The target was a TIGR03936 family radical SAM-associated protein from an Omnitrophica bacterium, or possibly one domain of it: MKYSAVIRFKKTGMMRYISHLDLLRLFQRASRRAGLPLFLTEGFNPHPKIKIEPALKLGLEADDLRAEITLTQYILPKDVSEKLGKELPRGIEITEVEGDKSRYEKRDNS

The starting design was an 82-residue minibinder: MSLKELAKKRAKQLAKELKKEYGKNRKVDIRFNEVEDDDGDTVVFIVVFYDPDDDDDDLYDMFIFVFTRKNGKSFIEFVEVQ

Predicted structure:
């Protein structure tokens, strides 16, 4: 079963100097260190399925970037925010997390 | 000496010193980029220590160094990416 977590975040300060690929690497490490149930890509070198948009030119700060992390099980957005935020470096700040709540909303309301 | 040449010289020195603490049994990758701004030239270099045989992303260390020239003086700022 695949679930998504959509993370809105800022990229500021010294983090404006990393490449888009470095930013992906940081999110992969942070997600793994946070203990998130990551969906891994297929192939010879599986890695966490993470998409970050948009790709920015080097040196630009951003106050609203979007990361989508594919998970193997549902996690509450608040827990994603807390666990992932602890593992992100200074200059990468989560502002909002939206999860795939539709699959669990009826259960939580029972 | 140009800012880029100065930065390359300092990067080699800094990477050698960092390798003593962070480079044991790992490879080092150094990347350079130029960022032009209104007040002067900026050169960025990134130093990454990684284990090519370990696919665990937790086992790398990354440093960002930024060289700037302002009013004829050179400055360096850096951070270890946690």
């Amino acid at each position: 079963m695949k679930y998504s977590a959509v993370i809105r975040f800022k990229k500021t300060g010294m983090m404006r100097y990393i490449s888009h690929l470095d930013l992906l690497r940081l999110f992969q490490r942070a997600s793994r260190r946070a203990g998130l149930p990551l969906f891994l890509t297929e192939g010879f070198n599986p890695h966490p399925k993470i998409k970050i948009e948009p790709a920015l030119k080097l040196g630009l700060e951003a106050d609203d970037l979007r990361a989508e992390i594919t998970l193997t099980q549902y996690i509450l957005p608040k827990d994603v925010s807390e666990k992932l935020g602890k593992e992100l470096p200074r200059g990468i700040e989560i502002t909002e997390v939206e999860g795939d709540k539709s699959r669990y909303e009826k259960r939580d309301n029972s | 000496m140009s800012l880029k040449e100065l930065a390359k010289k300092r990067a080699k020195q800094l990477a050698k010193e960092l390798k003593k603490e962070y480079g044991k049994n790992r490879k080092v990758d150094i990347r350079f980029n130029e960022v032009e701004d209104d007040d002067g030239d900026t050169v960025v270099f990134i130093v990454v220590f990684y284990d090519p045989d370990d696919d665990d992303d937790d086992l790398y260390d990354m440093f960002i160094f930024v060289f700037t020239r302002k009013n004829g003086k050179s400055f360096i700022e850096f951070v270890e990416v946690q």

The target site had a hydrophobic patch (Met14, Tyr17, Ile18, Leu58) and a helical stretch bearing Asp22, Leu26 and the basic Arg25, Arg29, Arg32 and Arg33. The binder covered the patch with Asn33, Val35, Val44, Ile64, Val66 and Val79, paired its Arg31 with Asp22, and met the arginines with an acidic loop running from Asp56 to Tyr60.

All structures and changes in binding were computed, not measured. Each candidate was made from the best design so far, the incumbent, and compared with it.

## Candidate 1

For target binding, Asp58Glu was predicted to be about neutral. The binder's loop aspartate had rested against target Arg33, whereas the longer glutamate kept the charge but found no lasting partner. Elsewhere, binder Val81 gained contact with target Met15. The Arg33 contact appeared dispensable, but the substitution was not kept.

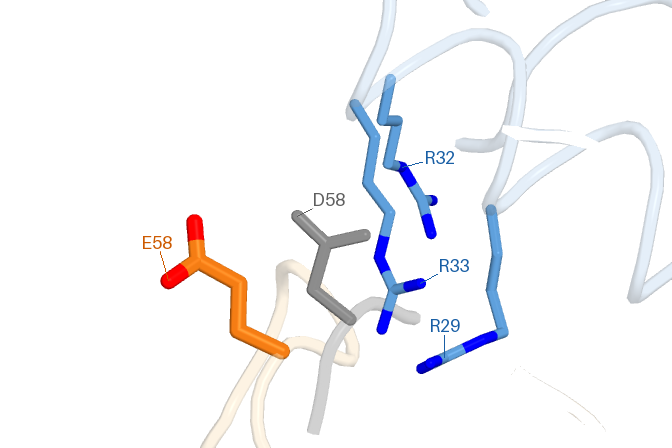
Asp58Glu is shown with the old side chain in gray, the new in orange, and target Arg29, Arg32 and Arg33 in blue. Each close-up shows one of several predicted models, with close polar atoms joined by dashes; the text follows the consensus of the predictions, so the two can differ.

## Candidate 2

Relative to the incumbent, Arg31Asp + Asp58Ser + Ile64Val was predicted to bind far worse. No reliable pose emerged, so the new contacts were unknown. Replacing binder Arg31 with an acid plausibly turned its salt bridge to target Asp22 into repulsion, although the loss of loop charge and the smaller side chain at position 64 could also have mattered.

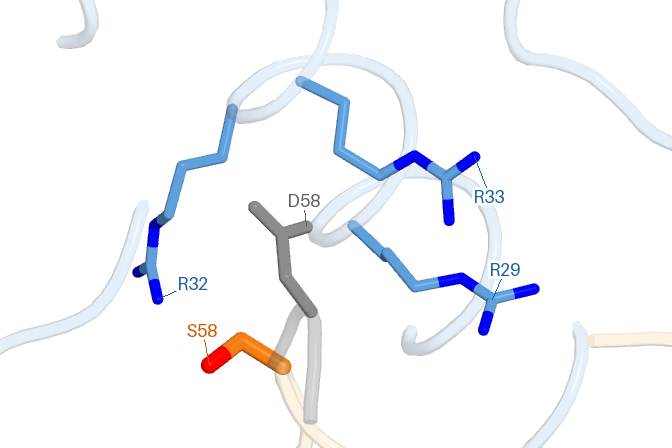
Asp58Ser is overlaid on the earlier pose, beside target Arg29, Arg32 and Arg33.

## Candidate 3

With Tyr60Glu + Val66Ile + Gln82Leu, binding was expected to be severely compromised. Binder Tyr60 had lain against target Arg25 and Arg29, Val66 had covered target Met14 and Tyr17, and the Gln82 backbone had hydrogen-bonded to Arg29. The candidate could not be placed with confidence, leaving loss of the aromatic ring as only one possible cause.

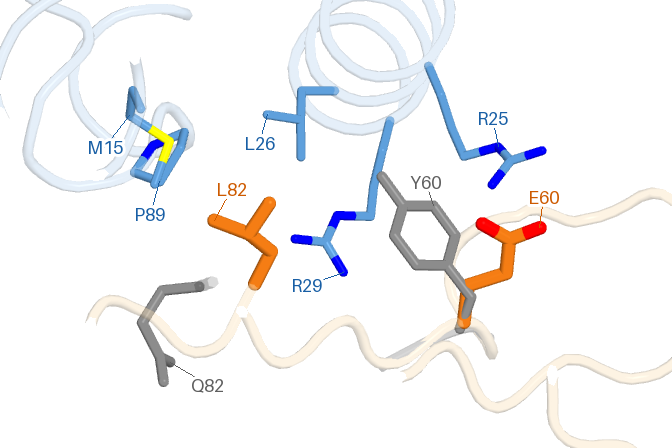
Tyr60Glu + Gln82Leu is overlaid on the earlier pose, with target Met15, Arg25, Leu26, Arg29 and Pro89.

## Candidate 4

The model suggested that Ile46Arg + Ile64Tyr + Val81Trp left affinity far lower than before. All three new side chains converged on target Asp22. Arg46, replacing a marginal contact on the second strand, formed a salt bridge to it but approached the like charge of target Arg25. Tyr64 hydrogen-bonded to it and left target Met14, while Trp81 pressed against it and left target Pro89. Binder Arg31 lost its salt bridge and Tyr60 its packing, suggesting that crowding displaced better interactions.

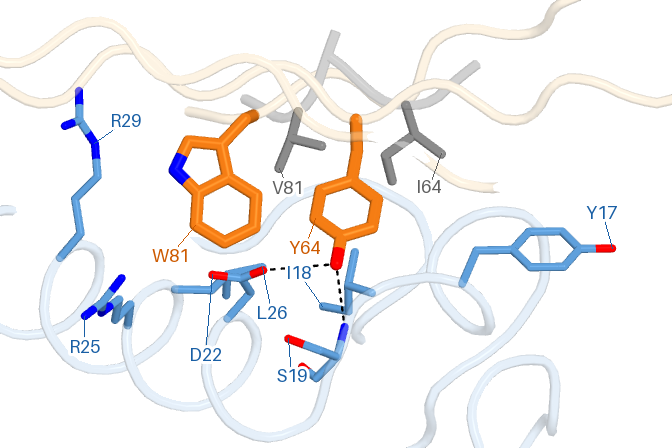
Val81Trp + Ile64Tyr is shown among target residues including Ile18, Asp22, Arg25 and Leu26.

## Candidate 5

The variant Asp57Glu + Glu77Leu + Gln82Tyr gave a large predicted loss of affinity. Binder Asp57 and the terminal Gln82 had both engaged target Arg29, while Glu77 had only grazed target Met14. Disruption around Arg29 was conceivable, but without a dependable pose the contacts could not explain the result.

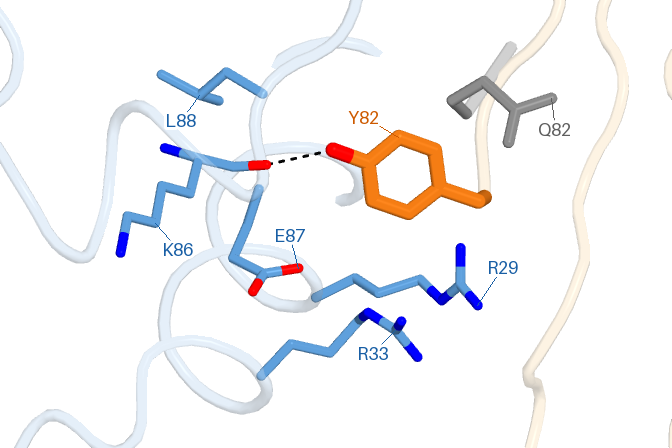
Gln82Tyr is shown with target Arg29, Arg33, Lys86, Glu87 and Leu88.

## Candidate 6

Val44Tyr was expected to weaken the complex. On the binder's second strand, valine had touched target Tyr17, and tyrosine also reached target Leu58. However, binder Asn33, Val35 and Tyr60 lost their packing against target Leu58, Tyr17 and Arg25, respectively. The larger ring seemed to gain its contact at the expense of others.

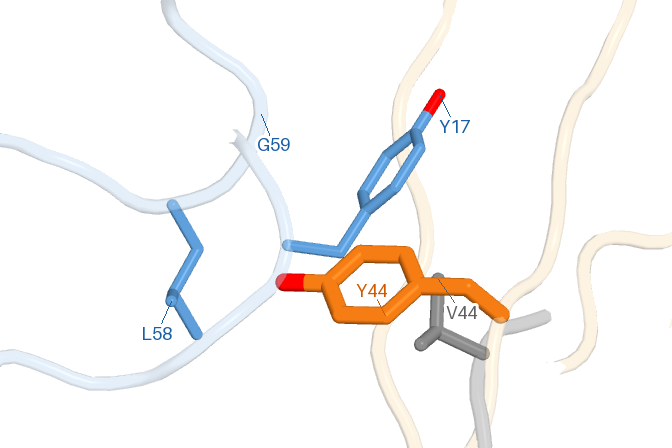
Val44Tyr is shown beside target Tyr17, Leu58 and Gly59.

## Candidate 7

As far as binding went, Ile64Phe was predicted to be strongly detrimental. Isoleucine on the binder's third strand had fitted against target Met14 and Ile18, and phenylalanine yielded no trustworthy pose. Since both are hydrophobic, the likely problem was a rigid ring too large for the space.

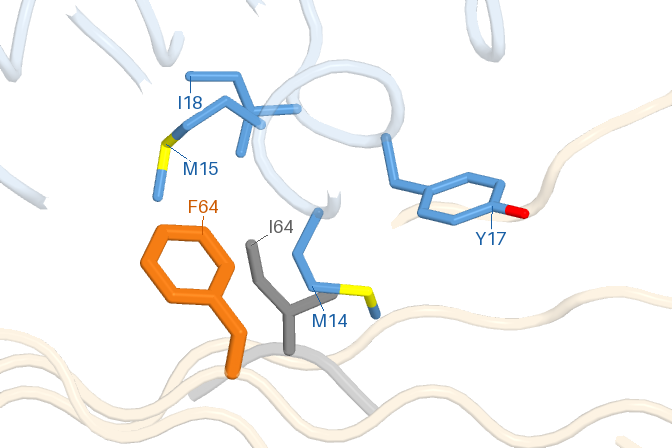
Ile64Phe is shown with target Met14, Met15, Tyr17 and Ile18.

## Candidate 8

Compared with the incumbent, Arg31Lys + Met62Leu + Phe78Lys was predicted to bind far worse, and its placement was uncertain. Binder Arg31 and Met62 had both met target Asp22, while Phe78 had scarcely reached target Met14. Lysine keeps arginine's charge but lacks its reach and forked hydrogen bonding. Alternatively, a charge replacing Phe78 might have unsettled the binder's fold.

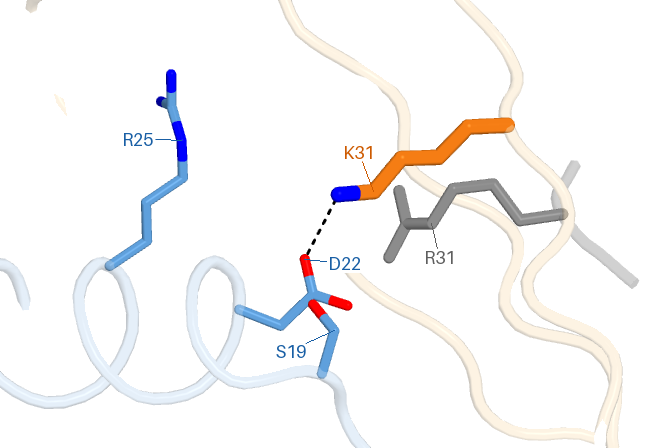
Arg31Lys is shown near target Ser19, Asp22 and Arg25.

## Candidate 9

With Asn33Trp + Glu77Lys + Phe78Met, binding was expected to be compromised. Tryptophan extended the binder loop's contact from target Leu58 to Tyr17 and Gly59 as well, while the two fourth-strand positions lost their faint contact with target Met14. Broader coverage was evidently not enough, although no single substitution could be blamed.

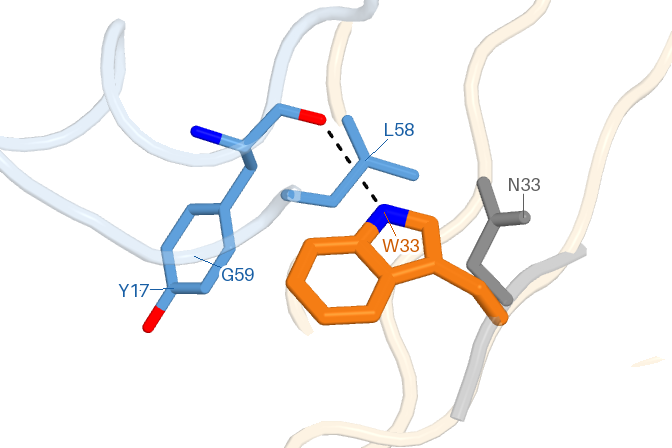
Asn33Trp is shown beside target Tyr17, Leu58 and Gly59.

## Candidate 10

The model suggested that Leu59Asp left affinity higher than before, and this candidate replaced the starting design as incumbent. Neither residue touched the target consistently, so contacts did not explain the gain. Another negative charge in the binder's acidic loop may have complemented the target's arginines or favored a useful loop shape.

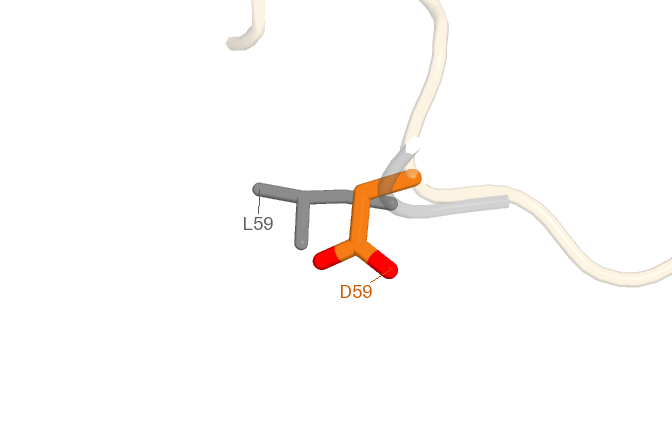
Leu59Asp is shown with no target residue close enough to be drawn.

## Candidate 11

The variant Asn33His gave a large predicted loss of affinity. Histidine still met target Leu58, but binder Tyr60 lost both its packing against target Arg25 and a hydrogen bond to that residue's backbone. The ring may have shifted how the binder sat, though the local contacts did not account for so large an effect.

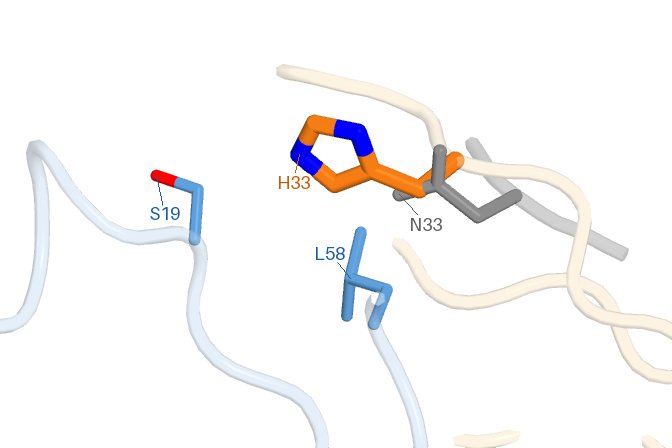
Asn33His is shown with target Ser19 and Leu58.

## Candidate 12

Ala11Val + Asp61Tyr + Ile64Val was expected to strengthen the complex, and all three substitutions were carried forward. Binder positions 11, in the first helix, and 61, in the third strand, had no stable target contact before or after. Val64 only brushed the patch that isoleucine had packed against.

Binder Asn33 gained a hydrogen bond to the backbone of target Tyr17, and binder Thr42 settled against that tyrosine. Binder Arg31 no longer lay close to the like charge of target Arg25, although Tyr60 lost its hydrogen bonds with target Arg25 and Arg29. The smaller valine may have let the sheet reseat, but its contribution was not isolated. Its presence here suggested that it had not been the main problem in candidate 2.

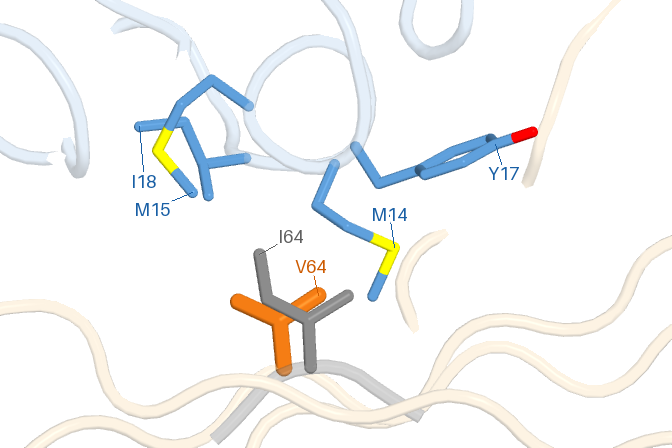
Ile64Val is shown with target Met14, Met15, Tyr17 and Ile18.

## Candidate 13

For target binding, Asp57Leu + Tyr60Ala + Gln82Ser was predicted to be detrimental. Leucine removed the salt bridge that binder Asp57 now made with target Arg25. Alanine gave up the ring's packing against target Arg29, though its backbone hydrogen-bonded to target Arg33. Other gains, including hydrogen bonds from binder Ser82 to Arg29 and from binder Asn33 to target Asp22, apparently failed to compensate.

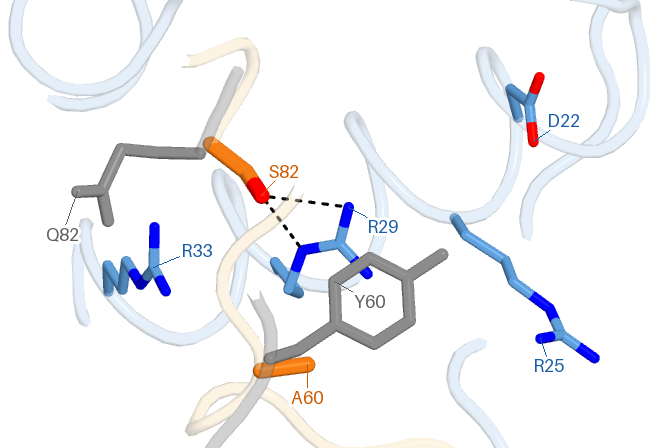
Gln82Ser + Tyr60Ala is shown with target Asp22, Arg25, Arg29 and Arg33.

## Candidate 14

Relative to the incumbent, Asn33Gln + Val35Ile + Tyr60Phe was predicted to bind better, and it became the new incumbent. Binder Gln33, one methylene longer than asparagine, kept the contacts with target Tyr17 and Leu58 and added a hydrogen bond to target Asp22. Ile35 reached Leu58 as well as Tyr17. Phe60, lacking the hydroxyl, spread across target Arg25, Leu26 and Arg29, and its backbone regained the hydrogen bond to Arg29.

Binder Asp58 also met Arg29, and Val64 gained contact with Tyr17 as Thr42 lost it. These conservative loop substitutions seemed to refine the fit, but their individual shares were unknown.

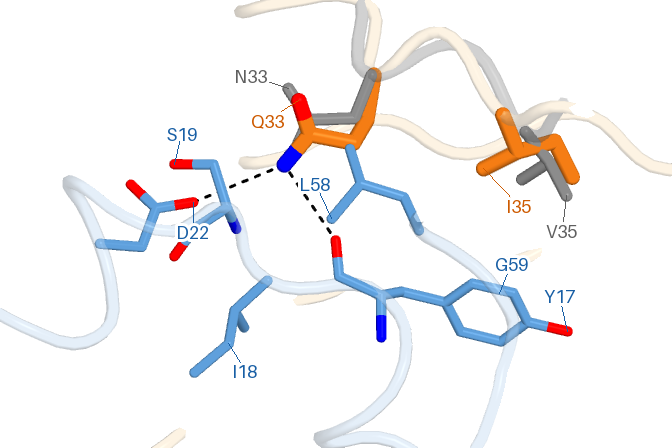
Asn33Gln + Val35Ile is shown among target residues including Tyr17, Asp22 and Leu58.

## Candidate 15

With Val81Ala, binding was expected to be essentially untouched, and the incumbent stayed. Near the binder's C-terminus, alanine kept valine's contacts with target Met15, Leu26 and Pro89 and added a backbone hydrogen bond to target Arg29. Binder Met62 also reached Leu26. These additions may have offset the smaller hydrophobic surface.

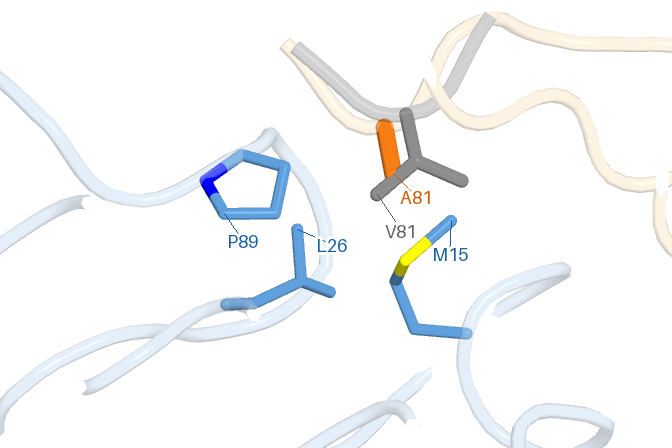
Val81Ala is shown with target Met15, Leu26 and Pro89.

## Candidate 16

The model suggested that Arg31Thr + Phe60Ala + Arg69Leu left affinity far lower than before. Binder Thr31 made no substitute for the salt bridge to target Asp22, and Ala60 lost the contacts with target Arg25, Leu26 and Arg29. Position 69 had no lasting contact in either form. Binder Asp58 and Val64 also parted from target Arg29 and Tyr17, respectively, consistent with two anchors having been removed together.

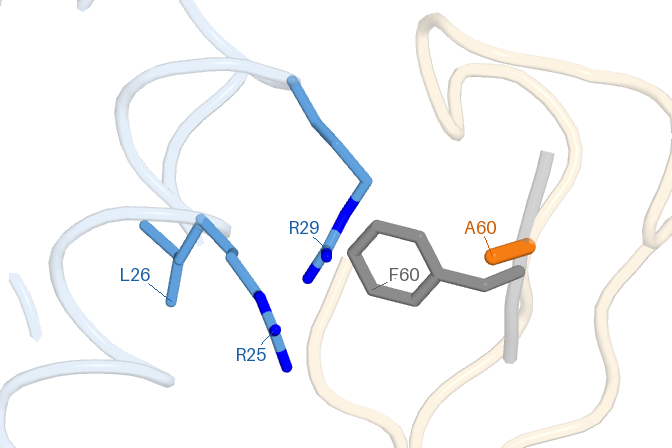
Phe60Ala is shown with target Arg25, Leu26 and Arg29.

## The resulting design and the target's preferences

Candidate 14 was the best overall and was predicted to bind far better than the starting design. It carried Ala11Val + Asn33Gln + Val35Ile + Leu59Asp + Tyr60Phe + Asp61Tyr + Ile64Val.

Its sequence was: MSLKELAKKRVKQLAKELKKEYGKNRKVDIRFQEIEDDDGDTVVFIVVFYDPDDDDDDDFYMFVFVFTRKNGKSFIEFVEVQ

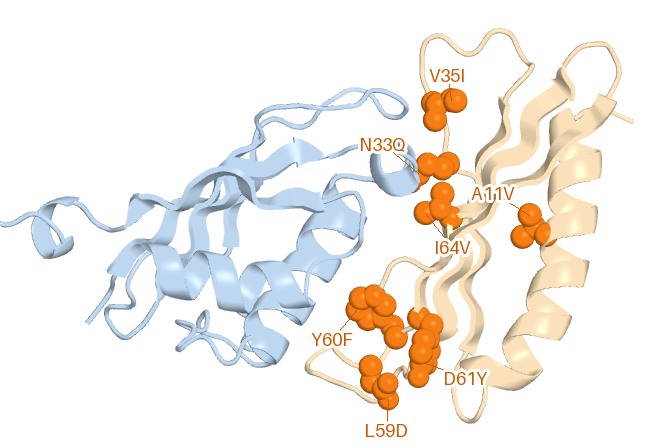
The final complex is shown with the target in pale blue, the binder in pale orange, and side chains that differ from the start as orange spheres.

The predictions favored compact aliphatic side chains at binder positions 35, 44, 64, 66 and 79, covering target Met14, Tyr17 and Leu58. For target Asp22 they favored arginine at binder position 31, supported by a flexible glutamine at 33. Against the target's basic helix they favored an aromatic ring at 60 and an acidic loop from 56 to 59, with binder Asp56 and Asp57 forming salt bridges to target Arg32 and Arg25. Valine or alanine served at binder position 81. The case for Arg31, Gln33, Ile35 and Phe60 rested on combined substitutions, and positions 56 and 79 were never varied.

The predictions disfavored aromatic rings at binder positions 33, 44 and 64, crowding around target Asp22, and every combination that removed binder Arg31 or the ring at 60. Modest adjustments that preserved existing interactions generally did more for predicted binding than large side chains that added contacts of their own.